# Recognition of the END3 EH domain by an antibody Fv

The target, the EH domain of the actin cytoskeleton-regulatory complex protein END3 from Eremothecium gossypii: EIKKYWQIFSGLSPSDNKVTHDQVAPILHNSKLEAGVLGKIWFLSDIDGDGNLDFEEFVICMRLIFDMVNQNITAVPDELPDWLVPGSKVE

The starting antibody Fv: VH: QVQLVQSGAEVKKPGASVKVSCKAFGYTSTNIFVHWVRQAPGQGLEWVGWIYPSNGRTNYAQKFQGRVTMTRDTSISTAYMELSRLRSDDTAVYYCARNIFDGLAFDIWGQGTMVTVSS VL: DIQMTQSPSSVSASVGDRVTIACRASESFFAVYNWYQQRPGKAPQLLIYAADKLQSGVPSRFSGSGSGTDFTLTINSLQPEDFATYYCQQLDYYRSTFGGGTKLEIK

In silico complex, binder last:
């Protein structure tokens, strides 16, 4: 599971261990989710607020997209559940 | 009866700073972005930036980086925009507008605050 | 930086006319597109959100359309109160940009 996400992340040619939304765009587009929904997911996943995703943030983004696509959730939450926040990002 | 009420007009000298307030009425600001937009006389709308009052996070247009600071006081449902090192071309009406987190549109605007910068 | 090109910059039309205003964005990732009306001396008011959705209380003679980077506002059967300036907006969770505006004047 994490190994699969790592393979995808690495294949996007990350710079300084981060990916831009342009690099992830094909994956985001293939989800068939609306632009505003994808934007909300990206914004929530971007915990440090720099506009790009490191691997931990990328995994959050992919999990939220998966849950929306499979209808495990019907709306993107307004904030990340505590269990999704990586320990490295907790203050 | 949802509204945003801004502070009154300001006249400033070049090099000074101005702080404009935007107080929210008629709703709880849990998941609301407050955006600031300015409009120079006879000109179009220019986005300045936003603050997310829940956590104080901000994002500014590149043009204003280093000169603008947005803050909030959640106890009085008020957002602030401070612009420093004022120039004559900062003369404009400054609007605040809300953007509900789950939607992307400015559905409520303040009445505007005229800031005049003249020597 | 993201740019919004809005045309025309002004238009003269008569009551009852159909008016079309266009916007083109330089890129279209995550963004939604909105339209605002601004009467002289007043704050802008939301007309259309998410390209084609009519804001509550806005007359049905206003409509929005478009996709990708090309968007259009249409006013069918222009009324005297529609004399105003119109702005398109690109908005996402990080930033926003407005078009240059279209001033609608009644002949």
């Amino acid at each position: 599971e994490i190994k699969k996400y790592w393979q995808i992340f690495s294949g996007l040619s990350p710079s300084d261990n981060k990916v831009t939304h342009d690099q992830v765009a094909p994956i985001l587009h293939n989800s068939k989710l609306e632009a505003g929904v994808l934007g909300k997911i990206w914004f929530l996943s971007d915990i440090d607020g720099d506009g790009n995703l490191d691997f931990e943030e990328f995994v959050i983004c992919m999990r939220l997209i998966f849950d929306m696509v499979n209808q495990n959730i019907t709306a993107v939450p307004d904030e990340l559940p505590d269990w999704l926040v990586p320990g490295s990002k907790v203050e | 009866q949802v509204q945003l009420v801004q502070s009154g007009a300001e006249v400033k000298k070049p090099g000074a700073s101005v702080k404009v307030s935007c107080k929210a009425f008629g709703y709880t600001s849990t998941n609301i972005f407050v955006h600031w937009v300015r409009q120079a006389p006879g000109q179009g709308l220019e986005w300045v930036g936003w603050i997310y009052p829940s956590n104080g996070r901000t994002n500014y247009a590149q043009k204003f980086q280093g000169r603008v600071t947005m803050t909030r006081d959640t106890s009085i449902s008020t957002a602030y925009m401070e612009l420093s090192r004022l120039r004559s071309d900062d003369t404009a009406v400054y609007y605040c507008a809300r953007n509900i987190f789950d939607g992307l549109a400015f559905d409520i605007w303040g009445q505007g605050t005229m800031v005049t910068v003249s020597s | 930086d993201i740019q919004m090109t809005q045309s025309p910059s002004s238009v003269s039309a008569s009551v009852g006319d159909r008016v079309t205003i266009a916007c083109r964005a330089s890129e279209s990732f995550f963004a939604v597109y909105n339209w605002y009306q601004q009467r002289p001396g007043k704050a802008p008011q939301l007309l259309i959100y998410a390209a084609d959705k009519l804001q509550s209380g806005v007359p049905s003679r206003f409509s929005g359309s478009g996709s990708g980077t090309d968007f259009t506002l249409t006013i069918n059967s222009l009324q005297p109160e529609d004399f105003a300036t119109y702005y398109c907006q690109q908005l996402d969770y990080y930033r926003s940009t407005f078009g240059g505006g279209t001033k609608l004047e009644i002949k």

The site was largely helical. In the starting complex, aromatic residues from both antibody chains surrounded target F43. The light chain covered a mostly nonpolar patch around target A25, L28, L38, G39 and W42, while the heavy chain reached target K40 and an acidic loop bearing D78.

All structures and binding verdicts here came from computation, not measurement. Residues are numbered sequentially along each chain. Each design was built on, and compared with, the best one so far, called the baseline.

## The helical face and the acidic loop

Design 1 combined heavy-chain F101E + light-chain Y93Q. The phenylalanine had touched target K40, F43, L44 and D78, and the tyrosine had lain against target G39, K40 and F43. The predicted effect on binding was strongly unfavorable. No reliable pose emerged, but exchanging two rings for flexible polar groups plausibly stripped packing from target F43.

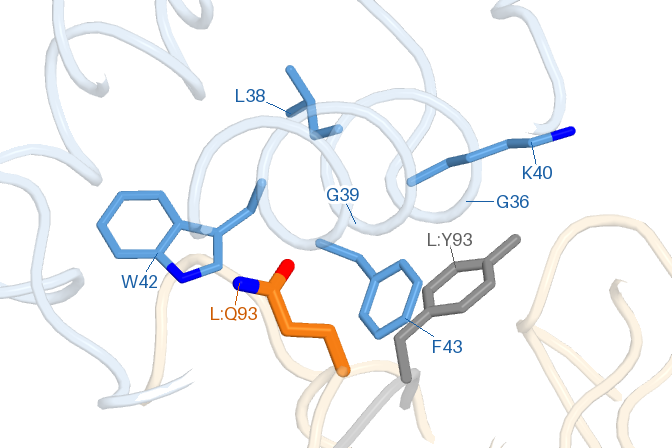
Light-chain Y93Q near target G39, K40 and F43, with the old side chain gray, the new one orange and target residues blue. Only one of the repeated predictions is pictured each time, with dashes for its possible hydrogen bonds; some don't hold up in repeat predictions, and the text doesn't count them.

Design 2 paired heavy-chain R57L + light-chain F29T. The arginine had rested on target F43, and the phenylalanine on target H21 and A25. The prediction classed the pair as sharply affinity-reducing. The complex could not be modelled with confidence; either shorter side chain may have fallen short of its partners.

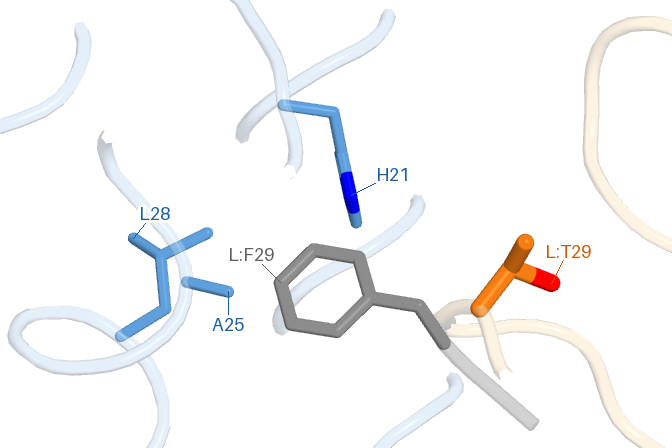
Light-chain F29T beside target H21, A25 and L28.

Design 3 introduced heavy-chain N31Y + S54L. The asparagine had hydrogen-bonded to target D78, while the serine had no lasting contact. The design was predicted to bind slightly more tightly and became the baseline. The tyrosine lay along target D78 and E79 and hydrogen-bonded to E79, which the leucine also touched. Broader coverage of the loop probably helped, perhaps offset by heavy-chain F101 losing its packing against target L44 and D78.

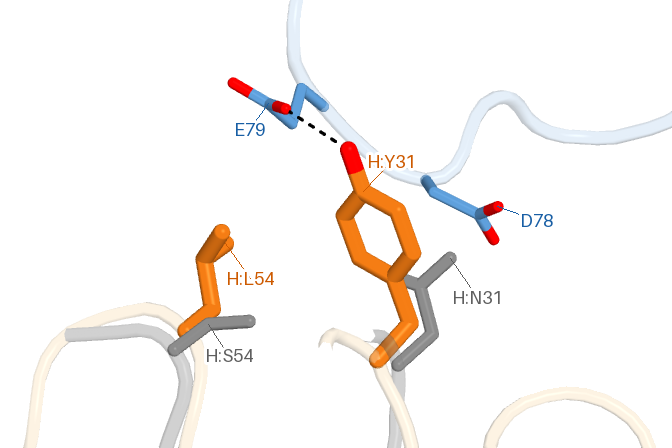
Heavy-chain N31Y + S54L beside target D78 and E79.

## The surface around target G39 and F43

Design 4 carried light-chain F30Y + Y93W. The phenylalanine had sat among target H21, L28, L38, G39 and W42, and the tyrosine against target G39, K40 and F43. The pair was flagged for a large predicted loss of affinity, and its pose was uncertain. A hydroxyl added within the nonpolar patch may have been costly to bury.

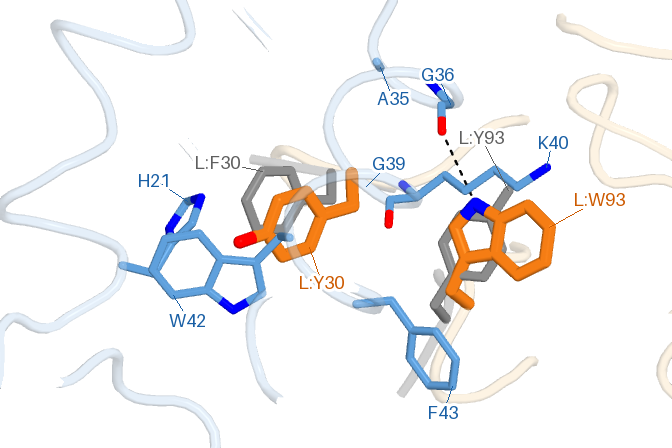
Light-chain F30Y + Y93W with target H21, G39, W42 and F43.

Design 5 joined heavy-chain Y52L + L54R + light-chain Y93N. The outgoing residues had touched, respectively, target F43, E79, and the G39, K40 and F43 surface. So edited, the antibody was expected to bind far less strongly. No dependable contacts could be assigned, though removing two rings from around target F43 was a plausible cause.

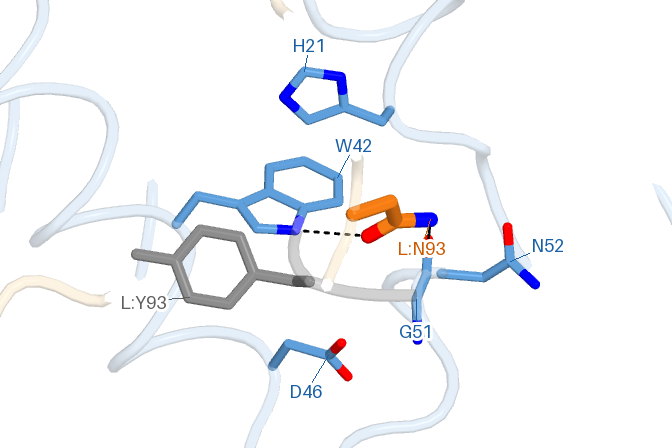
Light-chain Y93N near target H21, W42 and D46, with the old binder superimposed on the new pose.

Design 6 made light-chain F30I + Y93I, replacing the ring beside target L38 and W42 and the ring beside target K40 and F43. The computed verdict on binding was strongly unfavorable, with no trustworthy pose. Isoleucine branches close to the backbone and may have fitted poorly against the helix at either position.

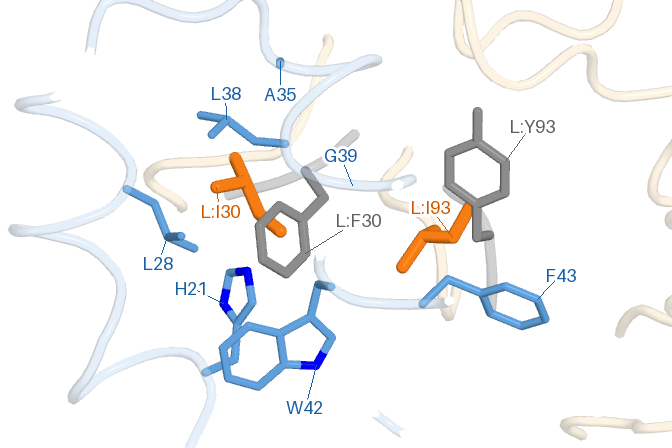
Light-chain F30I + Y93I with target L28, L38, G39, W42 and F43.

Design 7 combined heavy-chain F101Y + light-chain Y93E. In this baseline the phenylalanine only grazed target D78, whereas the tyrosine still covered target G39, K40 and F43. Modelling classed the design as severely affinity-reducing and left its placement unresolved. Glutamate might have complemented target K40, but probably could not replace a ring's broad contact.

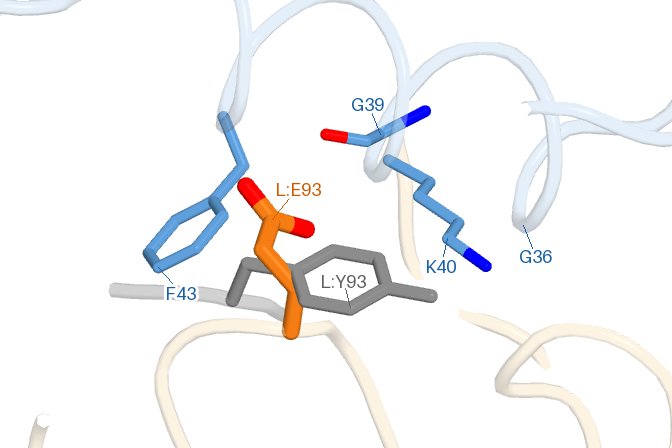
Light-chain Y93E beside target G36, G39, K40 and F43.

## The flanks of the site

Design 8 paired heavy-chain D102F + light-chain F29E. The aspartate had no persistent partner in this baseline, while the phenylalanine lay on target A25, L28, H29 and L38. Predicted binding was far looser than the baseline's. No convincing pose was found; a charge facing those nonpolar residues was one possible liability.

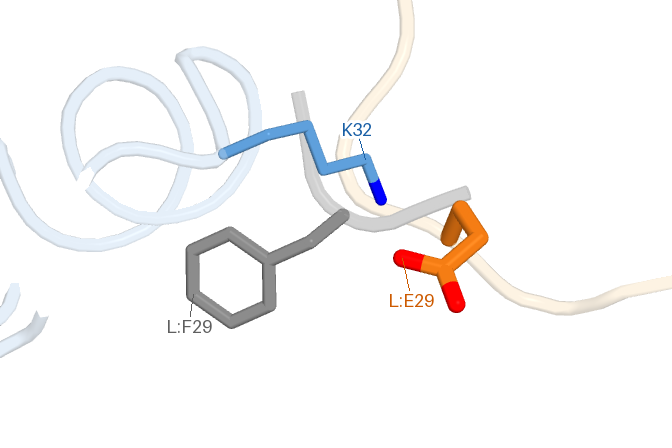
Light-chain F29E near target K32, with the old binder superimposed on the new pose.

Design 9 brought together heavy-chain F33I + light-chain F29W + Y94E. Heavy-chain F33 had touched target F43, and light-chain F29 the patch around target L28. Light-chain Y94 had packed against target W42, F43 and G51 and hydrogen-bonded to D46. The calculation flagged a large loss of affinity.

The isoleucine still met target F43. The tryptophan shifted to target H21, A25, P26 and H29, with hydrogen bonds to D22 and H29, but the glutamate merely brushed target H21. Losing the tyrosine's interactions probably outweighed the new contacts, although that substitution was not isolated.

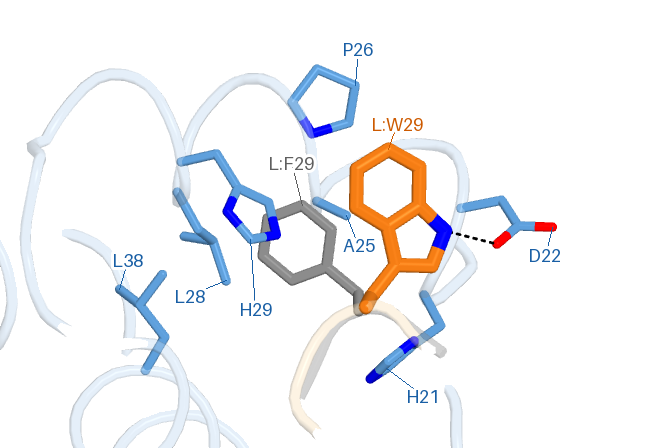
Light-chain F29W among target H21, D22, A25, P26 and H29.

Design 10 carried heavy-chain L54K + light-chain Y93W. The leucine had touched target E79, and the tyrosine target G39, K40 and F43. With these substitutions, the antibody was expected to bind slightly less strongly. The lysine formed a salt bridge with target E79, and the tryptophan kept the tyrosine's partners while hydrogen-bonding to the backbone of target G36. Light-chain F29 lost target A25, but the contacts did not clearly explain the decline. Since tryptophan was accommodated here, light-chain F30Y became the likelier problem in design 4.

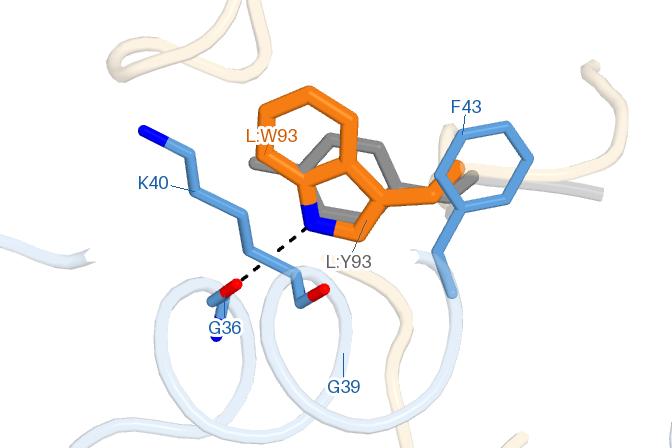
Light-chain Y93W beside target G36, G39, K40 and F43.

Design 11 made heavy-chain Y31N + R57N. The tyrosine had engaged target D78 and E79, and the arginine target F43. The predicted effect was strongly unfavorable, and the pose was indeterminate. Because the starting antibody had docked with heavy-chain N31, suspicion fell mainly on losing the arginine, which can stack on an aromatic ring and had also been removed in design 2.

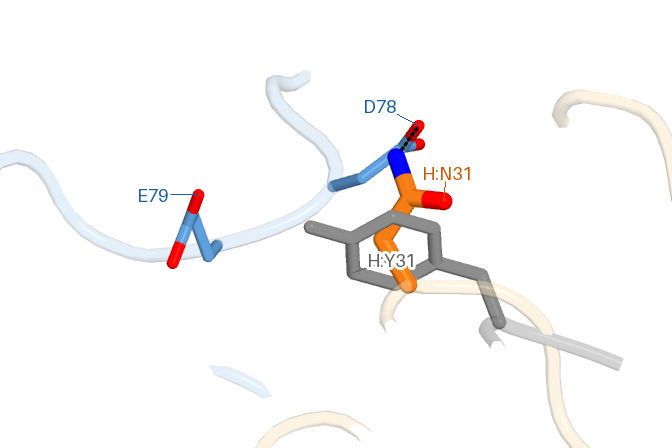
Heavy-chain Y31N beside target D78 and E79.

## The nonpolar patch and target K40

Design 12 combined heavy-chain N99Q + light-chain F29I + F30L. The asparagine had no stable target contact. Light-chain F29 had covered target A25, L28, H29 and L38, and F30 had covered target H21, L28, L38, G39 and W42. The prediction classed the set as affinity-enhancing, and it replaced design 3 as the baseline.

The isoleucine kept all its predecessor's partners except target L38, and the leucine all except target L28. Smaller aliphatic groups may have fitted the patch more comfortably. The glutamine made no steady contact either, though an indirect contribution remained possible.

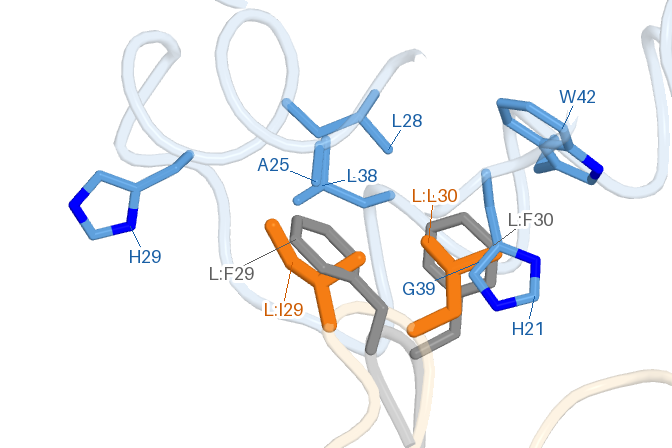
Light-chain F29I + F30L with target H21, A25, L28, H29, L38 and W42.

Design 13 introduced heavy-chain Y31H + light-chain I29M + V32T. The tyrosine had engaged target D78 and E79, the isoleucine had touched target A25, L28 and H29, and the valine had skimmed target A35 and G36. Binding was predicted to be looser than the baseline's. Histidine preserved the loop contacts and threonine grazed target G36, but methionine lost target H29 and heavy-chain Y52 lost target F43. This thinner packing may have accounted for the decline.

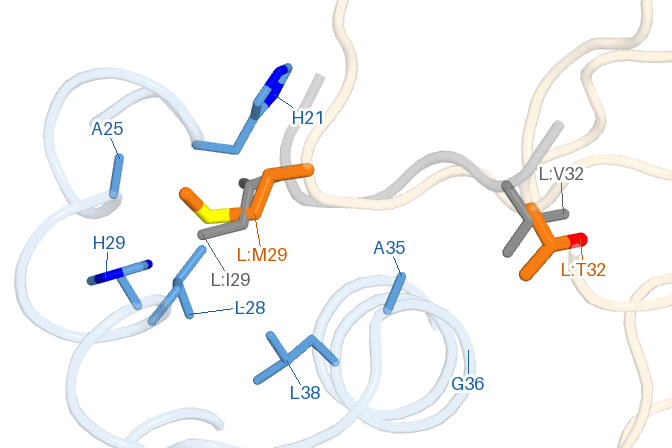
Light-chain I29M + V32T near target A25, L28, H29, A35 and G36.

Design 14 made heavy-chain F101I + D102N. In the current baseline, the phenylalanine touched target K40, F43 and D78, and the aspartate formed a salt bridge with target K40. The pair was flagged for a predicted gain in affinity and became the baseline.

Both new residues contacted only target K40, isoleucine by packing and asparagine by a hydrogen bond. The aspartate had lain near target D78 in the starting complex, so a neutral amide may have eased repulsion while still engaging the lysine. The two contributions could not be separated.

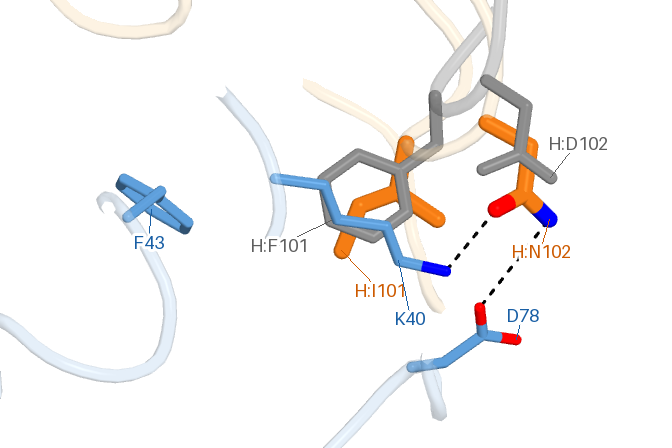
Heavy-chain F101I + D102N beside target K40, F43 and D78.

Design 15 paired light-chain I29L + V32E. The isoleucine had rested on target A25, L28 and H29, while the valine had scarcely reached target A35 and G36. Thus altered, the antibody was expected to bind far less strongly. Leucine kept the same partners. Glutamate hydrogen-bonded to the backbone of target G36 but approached target E34, making charge repulsion a likely cause. Heavy-chain Y31 and Y52 also lost their packing against target E79 and F43, respectively.

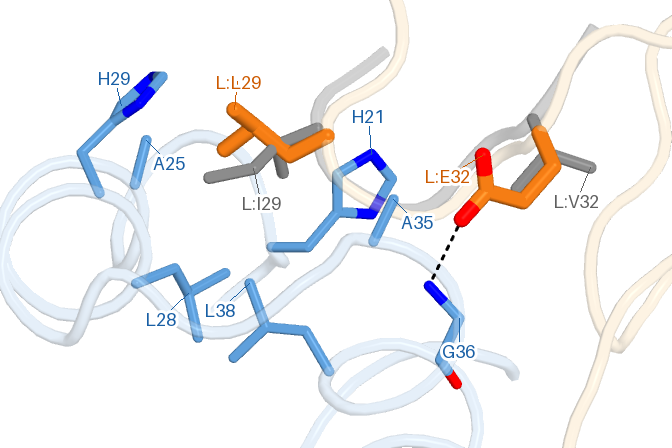
Light-chain I29L + V32E near target A25, L28, H29, A35 and G36.

## The interface as a whole

Design 14 was the best overall and was predicted to bind far better than the starting antibody, with a confidently modelled interface. It carried heavy-chain N31Y + S54L + N99Q + F101I + D102N and light-chain F29I + F30L.

Its sequence: VH: QVQLVQSGAEVKKPGASVKVSCKAFGYTSTYIFVHWVRQAPGQGLEWVGWIYPLNGRTNYAQKFQGRVTMTRDTSISTAYMELSRLRSDDTAVYYCARQIINGLAFDIWGQGTMVTVSS VL: DIQMTQSPSSVSASVGDRVTIACRASESILAVYNWYQQRPGKAPQLLIYAADKLQSGVPSRFSGSGSGTDFTLTINSLQPEDFATYYCQQLDYYRSTFGGGTKLEIK

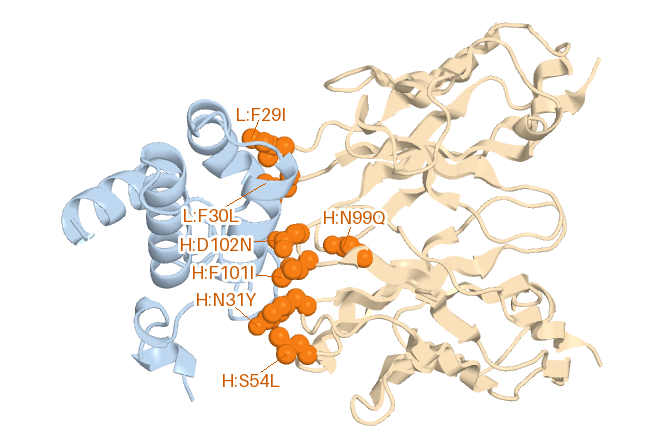
The whole final complex, with the target pale blue, the binder pale orange and side chains that differ from the start as orange spheres.

The predictions favored a largely aromatic enclosure for target F43, formed by heavy-chain F33, W50, Y52 and R57 and light-chain Y93 and Y94, the last also hydrogen-bonding to target D46. Every design that altered this group fared worse, though always with several substitutions at once, and heavy-chain W50 was never varied.

Around that core, they favored medium-sized aliphatic residues, light-chain I29 and L30, on the nonpolar patch. Target K40 was best served by a hydrophobic residue and a neutral hydrogen-bonding partner, heavy-chain I101 and N102. The acidic loop suited a ring that could both pack and donate a hydrogen bond, as heavy-chain Y31 did.

The predictions disfavored designs with nonaromatic residues at light-chain 93 or 94, a hydroxyl at light-chain 30, or a replacement for heavy-chain R57. They also went against designs with acidic side chains at light-chain 29 or 32, facing the nonpolar patch or target E34. Extra hydrogen bonds and salt bridges did not by themselves ensure better predicted binding.